# Fitting a minibinder to a strand edge and its neighboring helices

The target, an O-methyltransferase from Mortierellaceae, poses two chemical problems at one site. An exposed strand edge offers backbone groups that need hydrogen-bond partners, while the helices beside it present leucines and methionines that call for nonpolar cover. A 74-residue minibinder has to suit both and accommodate the polar rim around them.

Target sequence: MRLHDSSKANYPGGADKTVSALQGQLLQLLMRMTRPRRVLELGCFMGYSAMAMADGMPRGATLYTCEKDSKAARLARELFTKEGYDCSSERSIQRAVKIELLEGDAMSSLALLAKKELQFDAVFLDADKGNYINYFNFILDNNMLAQHGYILADNVLFRGMVLQSHGDSLAPLSPPPSPQLSPKTKDARLEERKSSHQKAACHMDKFNRHVMKDPRVTVAVLPIFDGLSVIMKNEN

Starting binder: MDDNLVVVIVVFYNDDGSVTVIITFYDKDDPSDYVVALIHDNTGDLDVIDRAIRFVIGIYRFYRRLRRRLRRRR

Here is the predicted structure of the unmutated complex.
């Protein structure tokens, strides 16, 4: 797979792992299976997931992707142009699918797309986790999800939280920080990292509970990667 | 079909009319190394639940086969 080996060159600490290659191939499979004509991605980053999805989409389809970071957006545009996904050139015909990048805050991009009355057959959430509830609500409330449309929410499980849950809730992996005595700088740094993981896990737990309670959708949480939720719009 | 994969499906019919499905996957040779998928449906429509179960199992089987192939290439 051409996507998995180049991701670490531009952003150190990226996903140069078997997991990244698996994610790309799974995203492509989902596009081949569901044949979406219009897809929205929130969180383009380096553009590799966008290209993986585009490669599985049917001829004439369009993927929209949003990125607020100017450097990431520029790099992604250069990559899309180089690989022939630019909708302004004959190269996009060669790939049969266009990728359109919207630079800006994800909520602003959603508002723009809603004004155009666009509906999406698939949406991929891969941005800041603290806003997933806001993105989910906006998309559903503004009828941006087409009939039989679905939302993919990446990284909804934080490092094994699903293994410890019973039925209707997820718990963080890390125990709560002890209020007792911690003597040294070394312990303080460890507690800061645990607190950061607990905050991320709290956001994802709230998102999972929010989605499960919404009668407009059916949700499946799969134990692959760091968790993948497939949120399917109900009929009616 | 992968002869080593065991799939255990438990369906909970909740008091509010929703349905929760817990799907456990493990290899026959190592049942202690299992993973869990969750489905939650608010419609109570058995066709929706059946399609979701089939989808989850199908995706996990594909993921499992793909992961094995990539490991062999290393």
């Amino acid at each position: 797979m051409r996507l998995h080996d180049s991701s670490k060159a531009n952003y150190p600490g990226g996903a140069d792992k078997t997991v990244s290659a698996l994610q790309g191939q799974l995203l492509q499979l989902l596009m081949r299976m569901t044949r979406p004509r219009r897809v929205l991605e929130l969180g383009c980053f380096m553009g590799y997931s966008a290209m993986a999805m585009a490669d599985g989409m049917p001829r004439g389809a369009t993927l929209y992707t949003c990125e607020k970071d100017s450097k990431a957006a520029r790099l992604a545009r250069e990559l899309f142009t180089k690989e022939g996904y630019d909708c302004s050139s004959e190269r996009s015909i060669q790939r049969a699918v266009k990728i359109e990048l919207l630079e800006g805050d994800a909520m602003s991009s959603l508002a723009l797309l809603a004004k155009k009355e666009l509906q999406f057959d698939a949406v991929f959430l891969d941005a800041d986790k603290g806003n997933y509830i806001n993105y989910f609500n906006f998309i559903l409330d503004n009828n941006m999800l087409a009939q039989h449309g679905y939302i993919l929410a990446d990284n909804v499980l934080f490092r094994g939280m699903v293994l410890q849950s019973h039925g209707d809730s997820l718990a963080p992996l890390s125990p709560p920080p002890s209020p007792q005595l911690s003597p040294k700088t070394k312990d303080a740094r460890l507690e800061e990292r645990k607190s950061s993981h607990q905050k991320a896990a709290c956001h994802m737990d709230k998102f999972n509970r929010h989605v499960m309670k919404d009668p407009r959708v059916t949700v499946a949480v799969l134990p692959i990667f760091d968790g993948l939720s497939v949120i399917m719009k109900n009929e009616n | 079909m992968d002869d080593n994969l065991v799939v255990v499906i438990v369906v909970f019919y909740n008091d509010d009319g929703s349905v929760t499905v817990i799907i456990t996957f493990y290899d026959k040779d190592d049942p202690s190394d299992y993973v869990v998928a969750l489905i939650h449906d608010n419609t109570g429509d058995l066709d929706v639940i059946d399609r979701a179960i089939r989808f989850v199992i199908g995706i996990y089987r594909f993921y499992r086969r793909l992961r094995r192939r990539l490991r062999r290439r290393r």

Every structure and outcome here is computed, and no binding has been measured.

At the start, the binder's third strand pairs with the target's edge, joining binder Leu38 and His40 to target Val221 and Val219 through backbone hydrogen bonds. The binder's helix lies across target Leu22, Leu26, Leu29 and Leu30. Each trial modifies the working design, the best one so far.

## Trial 1: V10E + A52M

V10E + A52M is evaluated for binding, and the predicted call is favorable. In the binder's helix, Ala52 only grazes target Met232, whereas Met52 settles against Thr218, Ala220 and Met232. Its long, flexible side chain plausibly fills space over the target's sheet. Position 10, on the first strand, has no lasting contact as either residue.

The pose shifts, and binder His40 loses a hydrogen bond to the backbone of target Met212. Met52 is the likelier contributor, though it is not tested alone. Both swaps carry forward.

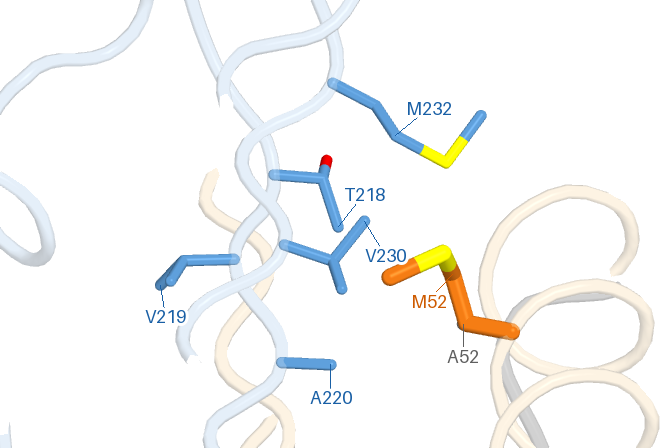
A52M near target Thr218, Ala220 and Met232, with the old side chain gray, the new one orange and target residues blue. Only one of the repeated predictions is pictured each time, with dashes for its possible hydrogen bonds; the discussion ignores those that don't recur across predictions.

## Trial 2: A37G + M52A

As a variant of the working design, A37G + M52A is predicted to be a weaker binder. Returning to Ala52 gives up the packing on target Thr218, Ala220 and Met232. Gly37 also loses alanine's light touch on target Leu222, and glycine tends to loosen a strand. Either swap could be responsible, and neither is kept.

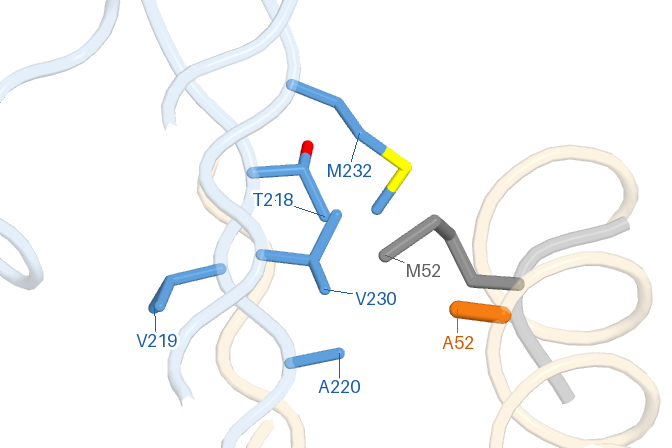
M52A beside target Thr218, Ala220 and Met232.

## Trial 3: N42W + F55Y

Following N42W + F55Y, the target is expected to be bound far worse. Binder Asn42, in a loop, had hydrogen-bonded to the backbone of target Met212 and Asp214, while Phe55 lay against target Leu30 and Val230. The variant has no reliable pose, so its contacts cannot be read. Tryptophan may crowd the loop, or tyrosine may bury a hydroxyl among nonpolar groups. Both are dropped.

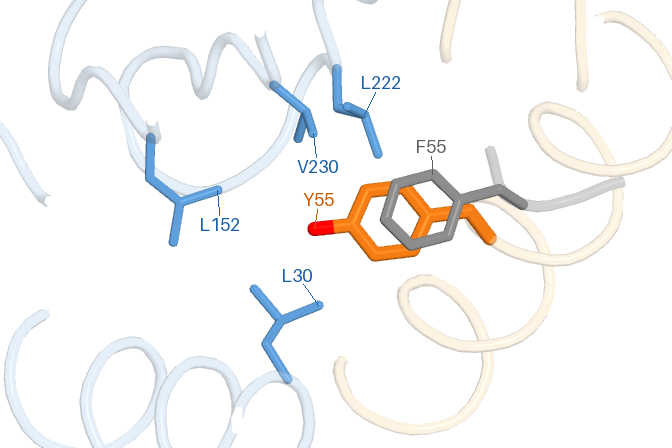
F55Y near target Leu30, Leu222 and Val230, with the variant laid onto the earlier design's pose.

## Trial 4: L38F + D41A + F55S

For L38F + D41A + F55S, the computed call is strongly unfavorable. Binder Phe38 preserves the strand pairing and adds contact with target Pro172 and Leu173. However, Ala41 cannot make aspartate's hydrogen bond to target Thr218, and Ser55 abandons target Leu30 and Val230. The pose moves, and these losses probably outweigh the added packing. The working design stands.

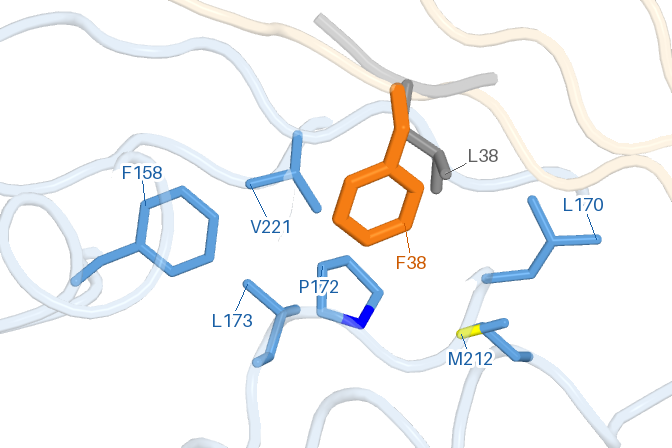
L38F among target Pro172, Leu173, Met212 and Val221.

## Trial 5: D41S

D41S is modelled as a stronger binder than the working design. At the end of the pairing strand, Ser41 packs against and hydrogen-bonds to target Thr218, just as aspartate did. The pose adjusts, bringing binder Asn42 onto target Lys213 and binder Thr43 onto target Pro215.

This gain belongs to a single swap. A small neutral hydroxyl may provide the bond without the cost of partly burying a charge. Ser41 is kept.

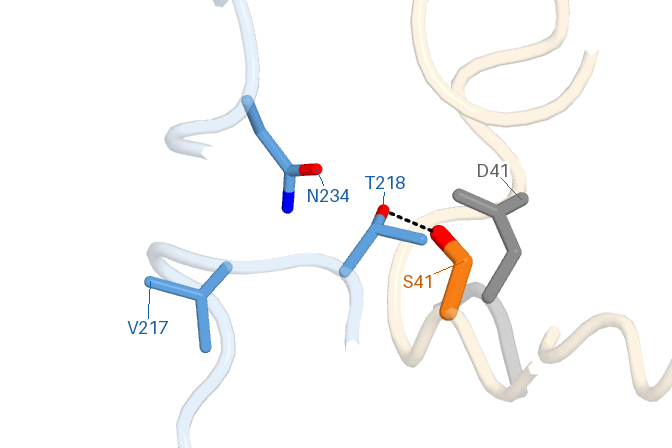
D41S beside target Val217, Thr218 and Asn234.

## Trial 6: A37N + R51A

After A37N + R51A, predicted binding is far worse, and no dependable pose emerges. Binder Arg51 had formed a salt bridge with target Glu235 and a hydrogen bond with target His148, and alanine can supply neither. Asn37 introduces a polar amide where alanine brushed target Val221 and Leu222. Both are plausible liabilities, and both are discarded.

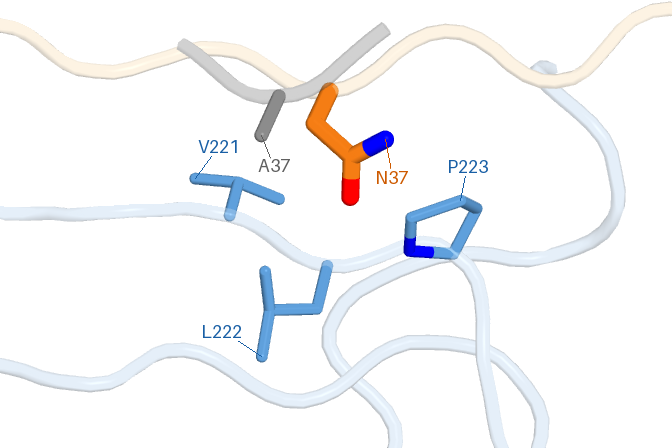
A37N near target Val221, Leu222 and Pro223.

## Trial 7: E10K + A37E

The predicted call on E10K + A37E is strongly unfavorable. Binder position 10 has no persistent contact with either charge. Glu37 presses more closely on target Leu222 and Pro223 than alanine does, but puts a carboxylate against nonpolar surface. As the pose shifts, binder Val35 leaves target Pro223 and binder Leu66 leaves target Gln25. Position 37 is the likelier cause, and neither swap is retained.

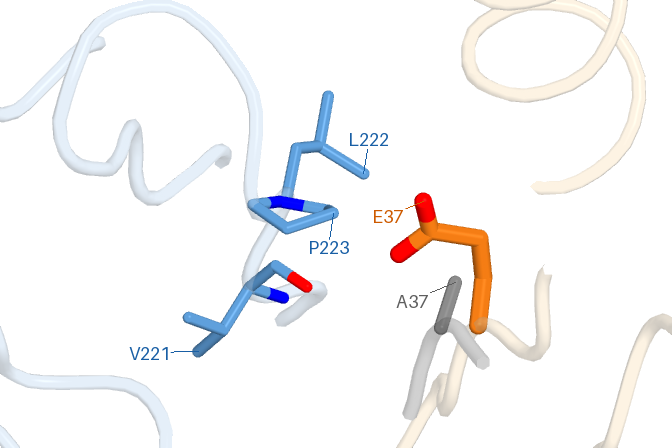
A37E against target Val221, Leu222 and Pro223.

## Trial 8: L38Y + R51A + M52R

L38Y + R51A + M52R is predicted to be a much weaker binder. Binder Tyr38 stays paired and reaches target Leu163 and Leu173, but Ala51 loses target His148 and Glu235. Met52 had covered target Thr218, Val219, Ala220, Val230, Ile231 and Met232, of which Arg52 retains only Met232, suggesting that a charged tip suits this surface poorly. The pose changes, and binder Ser41 detaches from target Thr218. All three swaps are dropped.

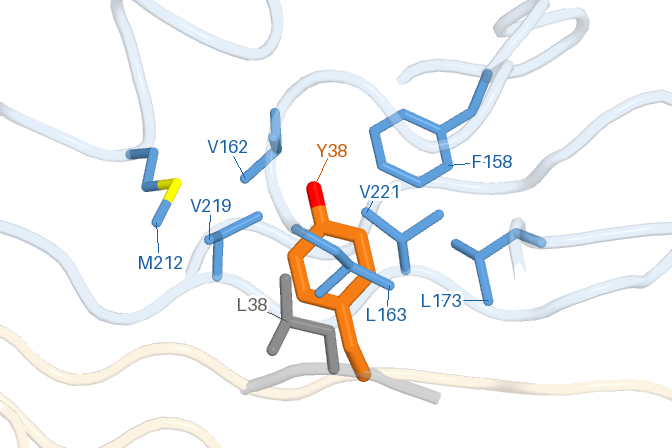
L38Y near target Leu163, Leu173 and Val221.

## Trial 9: N42A + I49V + F62I

Following N42A + I49V + F62I, the target is expected to be bound better. Binder Ala42 gives up hydrogen bonds to the backbone of target Met212 and Lys213, and only skims that region. Val49, like isoleucine, hardly reaches target Thr218. Ile62 keeps phenylalanine's contact with target Leu26 and Leu29 but releases Gln25.

Nearby, binder Phe55 gains target Met33, and binder Tyr63 and Leu66 gain target Leu26, while binder Ile59 loses target Leu26 and Leu30. The helix may seat better, although the contacts single out no swap. All three carry forward.

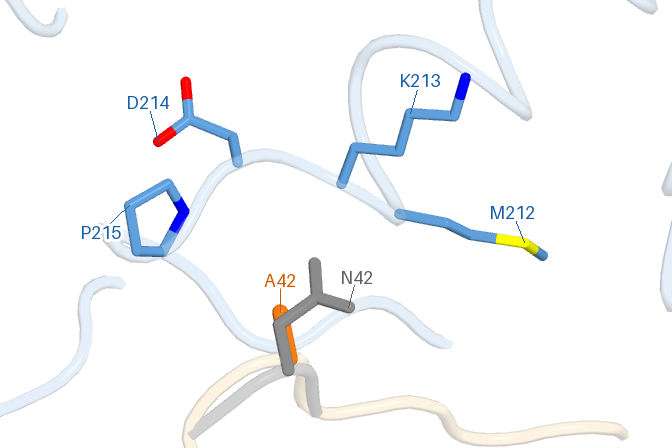
N42A near target Met212, Lys213, Asp214 and Pro215, with the old binder laid onto the new pose.

## Trial 10: V48T

V48T receives a neutral predicted call. Early in the binder's helix, threonine retains valine's packing on target Thr218 and Asn234 and adds a hydrogen bond to the backbone of Glu235. Meanwhile, binder Ser41 and Arg51 lose their hydrogen bonds to target Thr218 and His148. A salt bridge that the working design now makes between binder Glu10 and target Arg189 also disappears. Gains and losses seem to cancel, and Val48 stays.

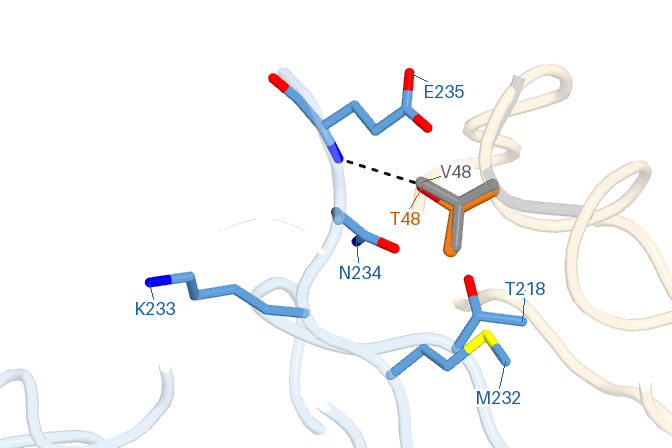
V48T beside target Thr218, Asn234 and Glu235.

## Trial 11: V36I + L38V

V36I + L38V is modelled as an equally effective binder. Ile36, like valine, only brushes target Val221 and Pro223. Val38 loses leucine's contact with target Leu170 but maintains the backbone bond to Val221, which may be what matters here. Neither swap is adopted.

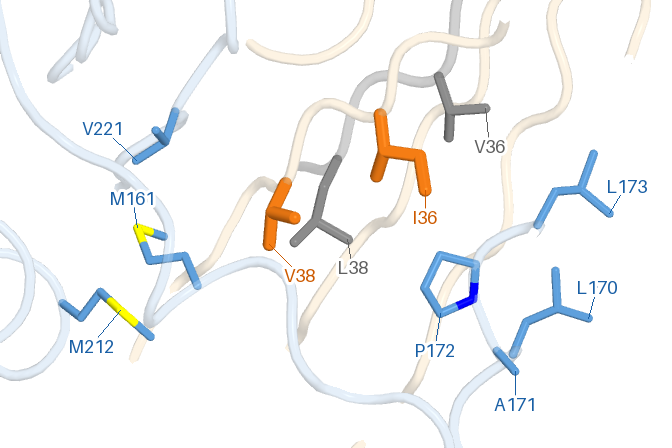
L38V and V36I near target Leu170, Pro172 and Val221.

## Trial 12: D47R

With D47R, the target is expected to be bound about as well as before. Binder Asp47 sits near the like charge of target Glu235, and arginine turns that repulsion into a salt bridge. Water may screen this rim enough to make the reward small, and the bridge from binder Glu10 to target Arg189 is lost. Asp47 remains.

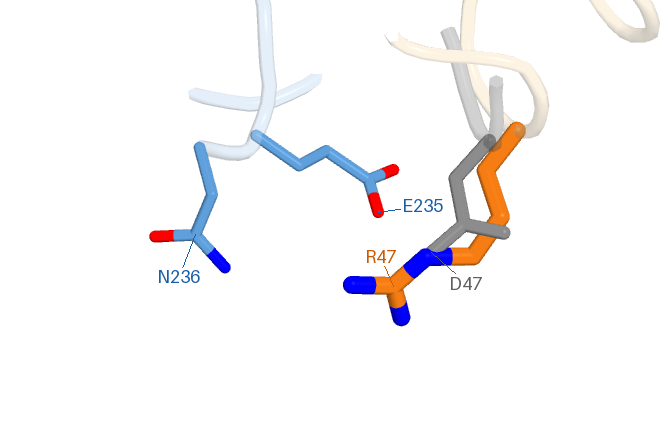
D47R near target Glu235 and Asn236.

## Trial 13: D45Q

The computed call on D45Q is neutral. In the loop before the binder's helix, glutamine keeps aspartate's packing on target Asn234 and its bond to the Glu235 backbone, but loses the bond to Asn236. That residue ends the target chain and may be too mobile to provide much grip. Asp45 is retained.

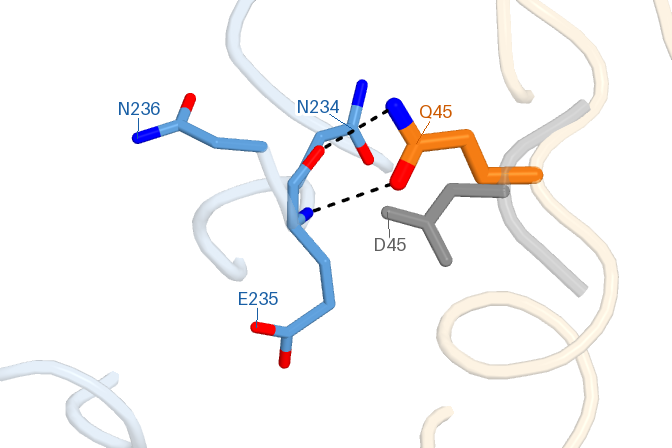
D45Q beside target Asn234, Glu235 and Asn236.

## Trial 14: L38V + D47R + G58L

L38V + D47R + G58L is predicted to match the working design. Binder Val38 again releases target Leu170, and Arg47 bridges to target Glu235. Leu58 rests on target Met33, which glycine scarcely reached, but the pose shifts and binder Phe55 loses that same methionine. One contact appears to replace another, and the swaps are left out.

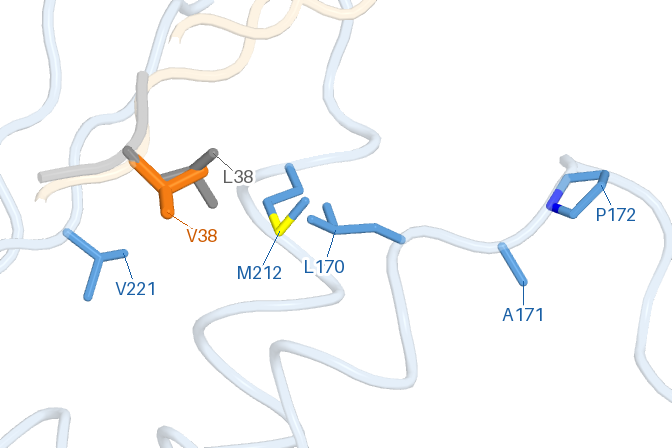
L38V near target Leu170, Pro172 and Val221.

## Trial 15: V7I + V36I + F55L

After V7I + V36I + F55L, modelled binding is about unchanged. Binder position 7 makes no lasting contact as either residue, while Ile36 now reaches target Glu192 and Arg193. Leu55 holds target Tyr150 and Met232 but gives up phenylalanine's reach to Leu30, Met33, Thr34 and Val230. Binder Ile62 picks up target Met33, perhaps compensating in part. The working design stands.

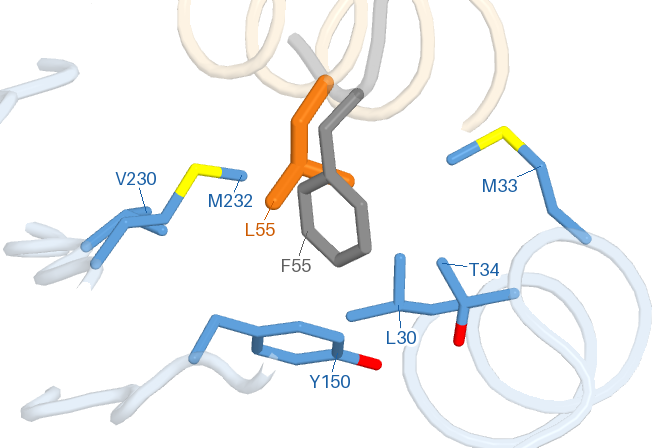
F55L among target Leu30, Met33, Tyr150, Val230 and Met232.

## Trial 16: L38V

For L38V alone, the predicted call is neutral. The backbone bond to target Val221 persists, while the contact with target Leu170 and binder Glu10's bridge to target Arg189 both vanish. Neither loss appears costly. Leu38 stays.

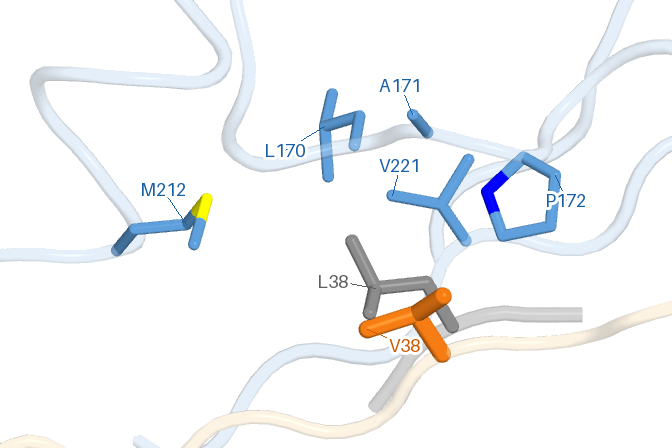
L38V beside target Leu170, Met212 and Val221.

## What this target wants from a binder

The best design comes from trial 9 and carries V10E + D41S + N42A + I49V + A52M + F62I. It has a confidently modelled interface and is predicted to bind far better than the start.

Final binder: MDDNLVVVIEVFYNDDGSVTVIITFYDKDDPSDYVVALIHSATGDLDVVDRMIRFVIGIYRIYRRLRRRLRRRR

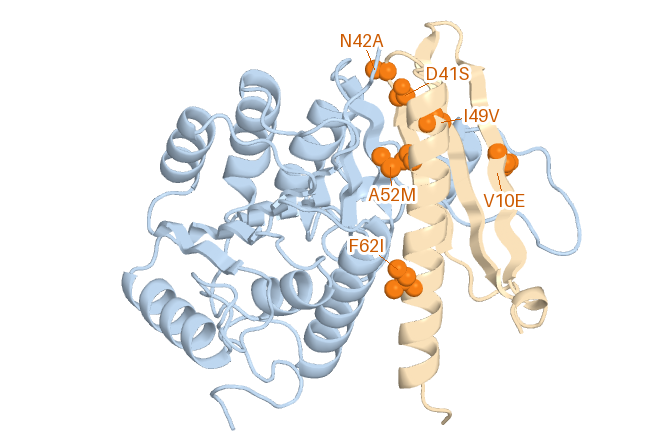
The whole final complex, with the target pale blue, the binder pale orange and side chains that differ from the start as orange spheres.

The predictions favor a strand that pairs binder positions 38 and 40 with target Val221 and Val219. Leucine or valine serves at 38, and serine is preferred to aspartate at 41, against target Thr218. Alanine suits 37, where glycine, asparagine and glutamate appear only in poorer variants.

On the binder's helix, they favor methionine at 52 over the target's sheet and a nonpolar residue at 55, where leucine can stand in for phenylalanine in the combination tried. Ile62, Tyr63, Leu66 and Leu70 cover the target's helical surface from Leu22 to Leu29. Arg51 is worth keeping for target His148 and Glu235, since both variants lacking it fare much worse, though each carries other swaps.

The predictions argue against alanine or arginine at binder position 52, serine or tyrosine at 55, tryptophan at 42 and aromatics at 38, with the caution that none is tested alone. Extra polar contacts from binder positions 47 and 48 to the rim bring no predicted gain.